# Reading a minibinder interface, one round of substitutions at a time

The starting design is a 66-residue minibinder that lays its first and third helices against loops and strands of the UPF0178 protein SSP2038 from Staphylococcus saprophyticus subsp. saprophyticus. Every structure here, and every rise, fall or tie, is a computational estimate rather than a measurement.

Target sequence: MTQVIIDGDACPVTNSIIELTKGTGIFVTVVRSFSHFSTVIQPEHVNIIYVDDGPDAVDYRIVKLVHSDDLVVTQDYGLASLLLNKAKIVMHHKGFIYNQENINTLLEQRHASAQFRKSGGRTKGPAAFTEEDVSKFESIFSNLIHKYFLETED

Starting binder: QESKQIQKMIEQMMEFAQKNFNPKDKKEFMKELEELMEMAKKGKVDEEFRKKLKKVAKEMKELLKQ

Helix 1 runs across the target's Ile41, Phe37 and Phe34 and hydrogen-bonds to the neighbouring strands. Helix 3 meets the same phenylalanines and target Thr39. Each round alters the binder and is compared with the incumbent, the best design so far.

## Round 1: Ile6 to Val, Met9 to Leu, Lys61 to Gln

Q: Ile6 rests on target Ile41, and Met9 spans target Phe37, Thr39 and Ile41. Lys61 lies against target Phe34 and Ser35 and hydrogen-bonds to the Phe37 backbone. What happens when all three get shorter?

A: Computed binding goes down sharply, and the starting design stays. No reliable pose emerges. Lost reach is a plausible cause, but no single substitution can be blamed.

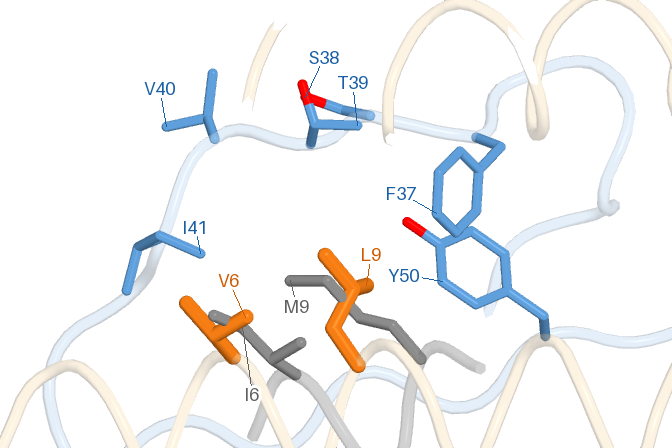
Met9 to Leu and Ile6 to Val near target Phe37, Thr39 and Ile41, with old side chains gray, new ones orange and target residues blue. Only one of the repeated predictions is pictured each time, with dashes for its possible hydrogen bonds; the text counts only contacts that most of the models share.

## Round 2: Gln5 to Ala, Lys54 to Arg, Lys61 to Gly

Q: Gln5 touches target Ile41 and hydrogen-bonds to the Gln42 backbone, Lys54 leans on target Thr39, and Lys61 lies along the target's Phe34 to Phe37 loop. How does this trio fare?

A: It brings a large predicted loss and is dropped. The model cannot place it with confidence. Alanine and glycine remove side-chain contacts, and glycine may also weaken helix 3.

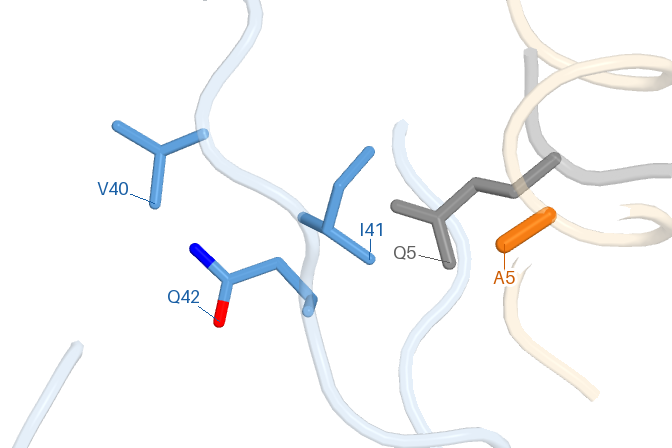
Gln5 to Ala beside target Val40, Ile41 and Gln42.

## Round 3: Gln5 to Asn

Q: Gln5 extends its amide to the target's Gln42 backbone. What if that amide sits one carbon closer to the helix?

A: The variant scores below the incumbent, with no dependable pose. This lone substitution suggests that glutamine's length matters, although asparagine also suits helices less well.

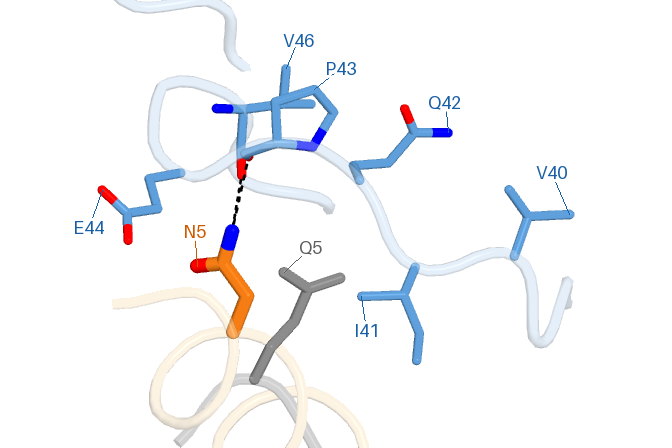
Gln5 to Asn near target Ile41, Gln42 and Pro43.

## Round 4: Lys54 to Ser, Leu64 to Lys

Q: Lys54 lies on target Thr39, while Leu64 grazes target Asp53. What comes of a hydroxyl at one and a positive charge at the other?

A: Computed binding holds about level, so the incumbent stays. Ser54 hydrogen-bonds to Thr39, perhaps making up for the lost packing, and binder Gln12 gains contact with target Tyr50. Lys64 finds no lasting partner, despite the nearby acid.

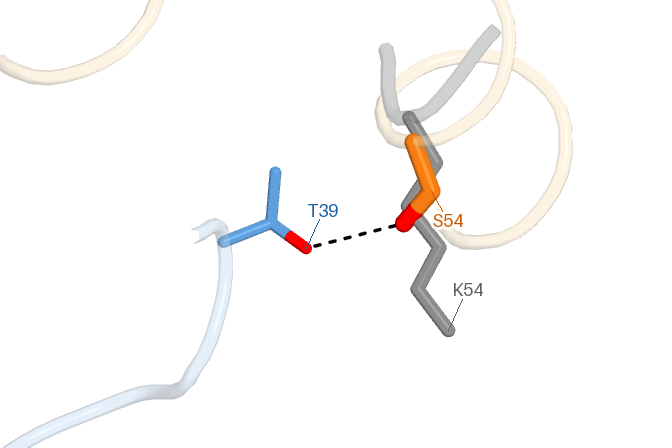
Lys54 to Ser beside target Thr39.

## Round 5: Lys8 to His, Asn20 to Met

Q: Lys8 hydrogen-bonds to target Asn47, and Asn20 to target Asp52. How do a ring and a nonpolar chain compare?

A: The pair is a predicted loss and is set aside. Its pose is uncertain. Methionine cannot donate a hydrogen bond to Asp52, which may contribute, but histidine's effect cannot be separated.

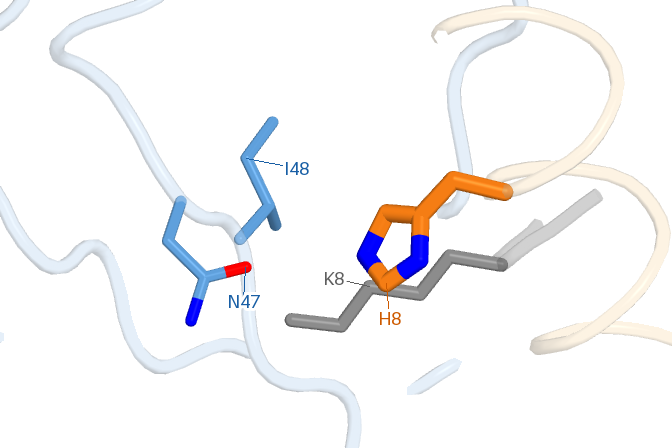
Lys8 to His near target Asn47 and Ile48.

## Round 6: Met9 to Ile, Lys19 to Arg, Leu64 to Gln

Q: Met9 covers target Phe37, Thr39 and Ile41, whereas Lys19 and Leu64 only brush target Asp52 and Asp53, respectively. Where does this combination land?

A: It lands below the incumbent, without a trustworthy pose. As in round 1, a branched residue replaces flexible methionine and may fit poorly, though both rounds include other substitutions.

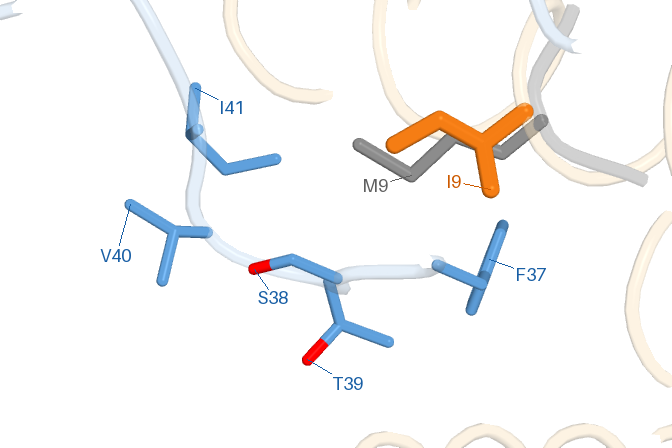
Met9 to Ile facing target Phe37, Thr39 and Ile41.

## Round 7: Gln12 to Trp, Met60 to Tyr

Q: Gln12 hydrogen-bonds to the backbone of target Ile48, and Met60 presses on target Phe34. What do aromatic rings do here?

A: Computed binding goes down, and the pair is discarded. No clear pose results. Tryptophan lacks the amide that suits a strand edge, and either ring might crowd the interface.

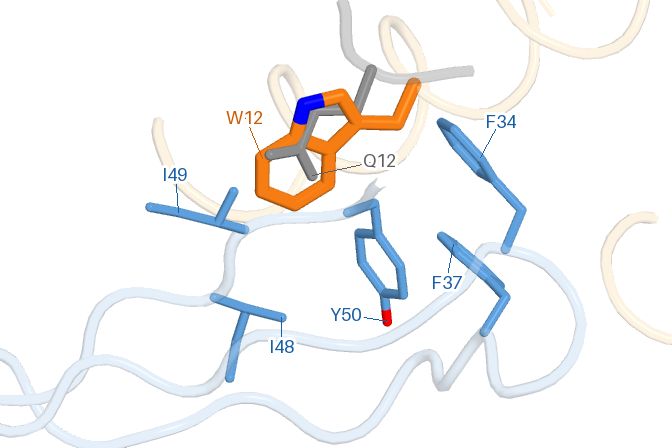
Gln12 to Trp near target Phe37, Ile48 and Tyr50.

## Round 8: Phe16 to Met, Arg50 to Leu, Leu64 to Asn

Q: Phe16 sits against target Phe34, while Arg50 skims target Ile41 and Leu64 skims target Asp53. What is the net effect?

A: The prediction is about even, and nothing is carried forward. Met16 still covers Phe34, and Asn64 hydrogen-bonds to Asp53. Leu50 makes no stable contact, and binder Glu2 leaves Ile41, so these shifts may cancel.

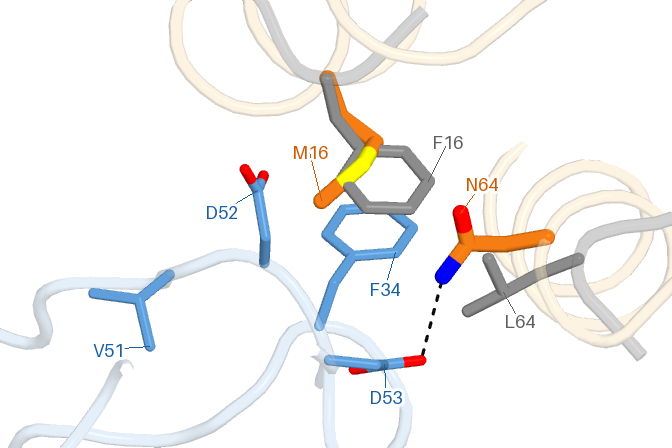
Phe16 to Met and Leu64 to Asn around target Phe34, Asp52 and Asp53.

## Round 9: Met13 to Leu

Q: Met13 touches both Phe34 and Phe37 of the target. How does leucine compare?

A: It roughly ties, leaving the incumbent in place. Leu13 keeps Phe37 but not Phe34. Binder Lys8 loses its bond to target Asn47 and Lys61 its packing on Phe34, while Gln5 gains backbone bonds to target Pro43 and Val46. The interface seems to adjust without net benefit.

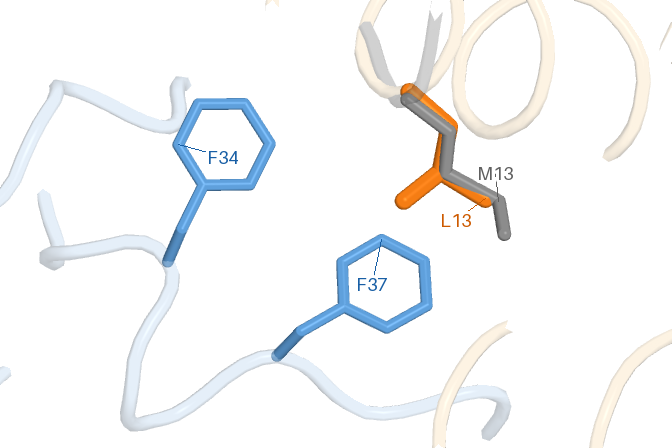
Met13 to Leu beside target Phe34 and Phe37.

## Round 10: Met13 to Ile, Leu53 to His

Q: Met13 meets the target's paired phenylalanines, and Leu53 rests on target Thr39. What about isoleucine and histidine?

A: A steep predicted loss rules the pair out, and no convincing pose remains. Isoleucine branches closer to the backbone than the tolerated leucine, and histidine adds polarity at a packing site. Either could be responsible.

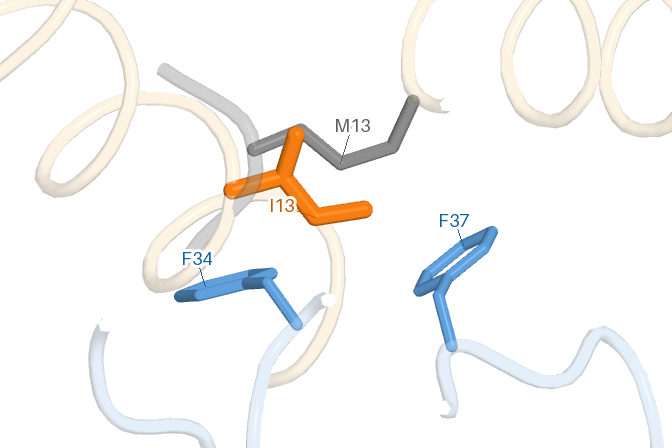
Met13 to Ile beside target Phe34 and Phe37.

## Round 11: Lys8 to Asp

Q: Lys8 hydrogen-bonds to target Asn47. What follows from shortening it and reversing its charge?

A: Computed binding goes up, and this becomes the incumbent. Asp8 only grazes target Asn47 and Ile48, so the contacts do not explain the gain. Lysine's hydrogen bond appears dispensable.

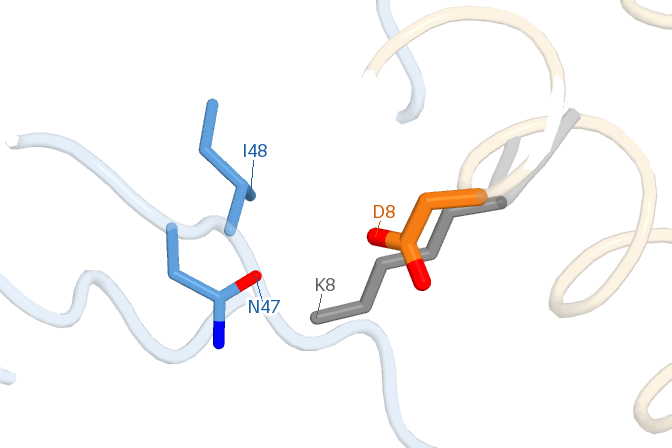
Lys8 to Asp near target Asn47 and Ile48.

## Round 12: Glu2 to Lys, Arg50 to Met, Leu64 to Asn

Q: In the incumbent, Glu2 lies on target Ile41, Arg50 brushes that same residue, and Leu64 sits against target Asp53. How does this set do?

A: It delivers a large predicted gain, and all three are kept. Lys2 stays on Ile41, Met50 lightly touches target Thr39, Asn64 hydrogen-bonds to Asp53, and binder Lys61 adds packing on target Phe37. An amide should suit aspartate better than leucine does, but Asn64 also appeared in the level round 8, so the credit belongs to the set.

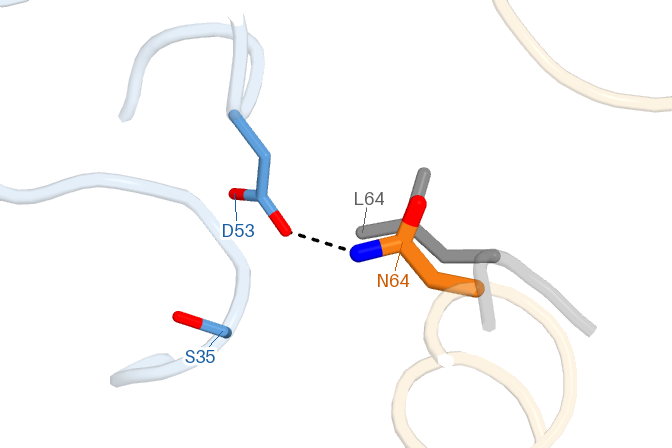
Leu64 to Asn near target Ser35 and Asp53.

## Round 13: Phe16 to Trp, Asn20 to Gln, Leu53 to Lys

Q: Phe16 contacts target Phe34, Asn20 bonds to target Asp52, and Leu53 covers target Thr39. What if all three get longer?

A: The variant scores far below the incumbent and has no settled pose. Added bulk, a displaced amide or a charge at a nonpolar contact could each interfere.

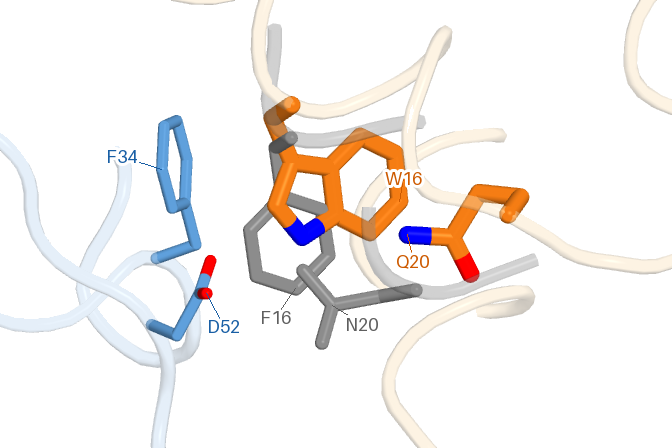
Phe16 to Trp and Asn20 to Gln near target Phe34 and Asp52.

## Round 14: Gln5 to Ser, Ile6 to Leu, Gln12 to Glu

Q: Gln5 and Ile6 both touch target Ile41, and Gln5 bonds to the target's Gln42 backbone. Gln12 now bonds to the backbone of target Ile48 and Tyr50. What do these replacements bring?

A: Computed binding goes down heavily, so none is kept. The pose is unresolved. Serine shortens position 5, as in earlier losses, and charged glutamate cannot donate to a backbone carbonyl. Leucine's share is unknown.

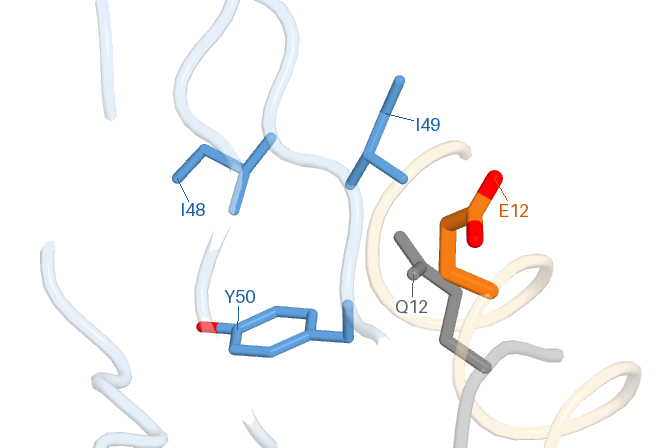
Gln12 to Glu alongside target Ile48, Ile49 and Tyr50.

## Round 15: Gln1 to Ser, Met13 to Leu

Q: Gln1, at the binder's tip, hydrogen-bonds to target Glu44, and Met13 lies on target Phe34 and Phe37. How does this pairing fare?

A: It scores above the incumbent and replaces it. Ser1 merely brushes Glu44, Leu13 touches both rings, and binder Lys19 now packs against target Asp52 and forms a salt bridge with it. That bridge may help. Leu13 alone was neutral in round 9, so the gain may depend on Ser1 or on the substitutions kept since.

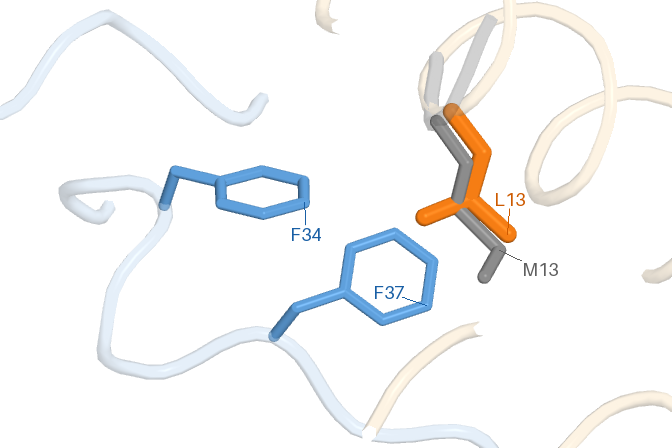
Met13 to Leu with target Phe34 and Phe37.

## Round 16: Lys42 to Ala

Q: The binder's Lys42, in helix 2, has no persistent target contact. What does trimming it do?

A: Computed binding is essentially unchanged, and the incumbent stands. Ala42 makes no steady contact either, which probably explains the tie.

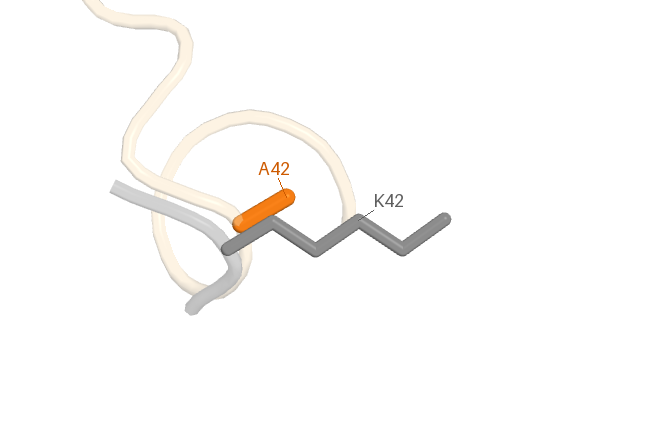
Lys42 to Ala, with no target residue close enough to be drawn.

## Round 17: Phe16 to His, Met39 to Glu, Lys42 to Ala

Q: Phe16 lies on target Phe34, while the binder's Met39 and Lys42 make no regular target contact. What happens with a more polar ring and two helix 2 substitutions?

A: The prediction stays about level, and the set is not adopted. His16 still packs on Phe34, apparently standing in for phenylalanine, while Glu39 and Ala42 remain off the interface.

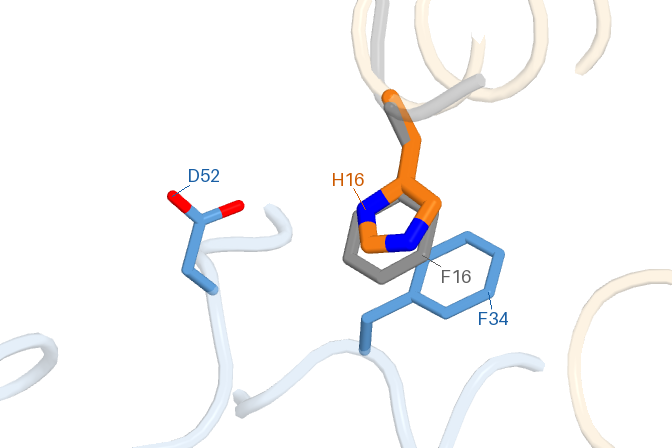
Phe16 to His near target Phe34 and Asp52.

## Round 18: Phe16 to His, Val45 to Ile

Q: Phe16 packs against target Phe34, and Val45, in a binder loop, has no steady target partner. What does histidine do in this company?

A: The pair gives a predicted loss and is dropped. His16 keeps Phe34 and bonds to target Asp52, while Ile45 stays clear of the target. Binder Gln12 and Met60 gain packing on target Tyr50 and Phe37, respectively. However, binder Lys19 loses its packing on Asp52, Lys61 its packing on Phe34, and Asn64 its bond to target Asp53. These losses may outweigh the additions, though round 17 argues against blaming histidine alone.

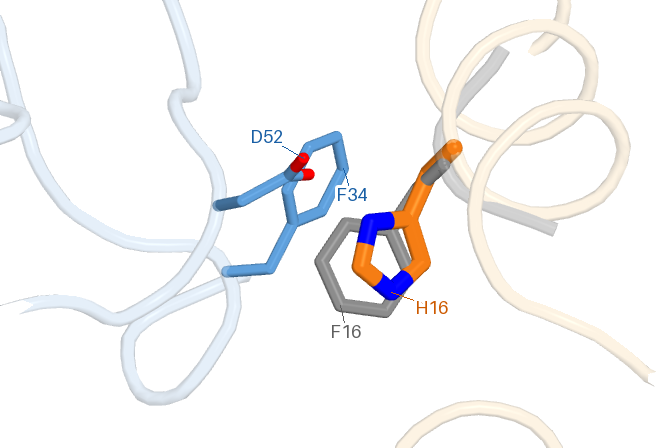
Phe16 to His with target Phe34 and Asp52.

## The overall best design

The round 15 design finishes best, with a confidently modelled interface and a large predicted gain over the start. It carries Gln1 to Ser, Glu2 to Lys, Lys8 to Asp, Met13 to Leu, Arg50 to Met and Leu64 to Asn.

Final binder: SKSKQIQDMIEQLMEFAQKNFNPKDKKEFMKELEELMEMAKKGKVDEEFMKKLKKVAKEMKELNKQ

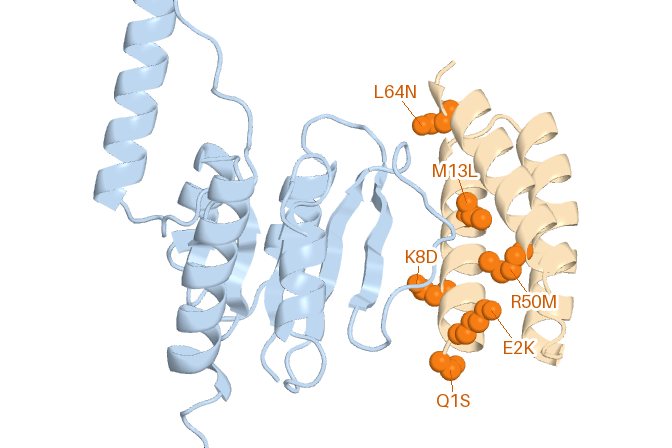
The whole final complex, with the target pale blue, the binder pale orange and side chains that differ from the start as orange spheres.

## What this target wants

The predictions favor nonpolar cover over the target's Phe34, Phe37, Thr39 and Ile41, supplied by binder Ile6, Met9, Leu13, Phe16, Leu53, Ala57 and Met60. The long chain of Lys61 adds packing on the target's phenylalanines. Position 13 accepts methionine or leucine, and position 16 can take methionine or histidine in some combinations.

Around that patch, the models favor glutamines at binder positions 5 and 12 to bond with the target backbone. Binder Lys19 and Asn20 pair with target Asp52, and Asn64 with target Asp53. Aspartate is preferred to lysine at binder position 8 for unclear reasons, while Lys2, Met50 and Ser1 are supported only in combination.

The clearest thing to avoid is shortening Gln5. The predictions also discourage replacing binder Ile6, Met9, Gln12, Asn20 or Lys61, putting polar residues at position 53, and placing tryptophan at 16 or tyrosine at 60, although those warnings all come from grouped substitutions.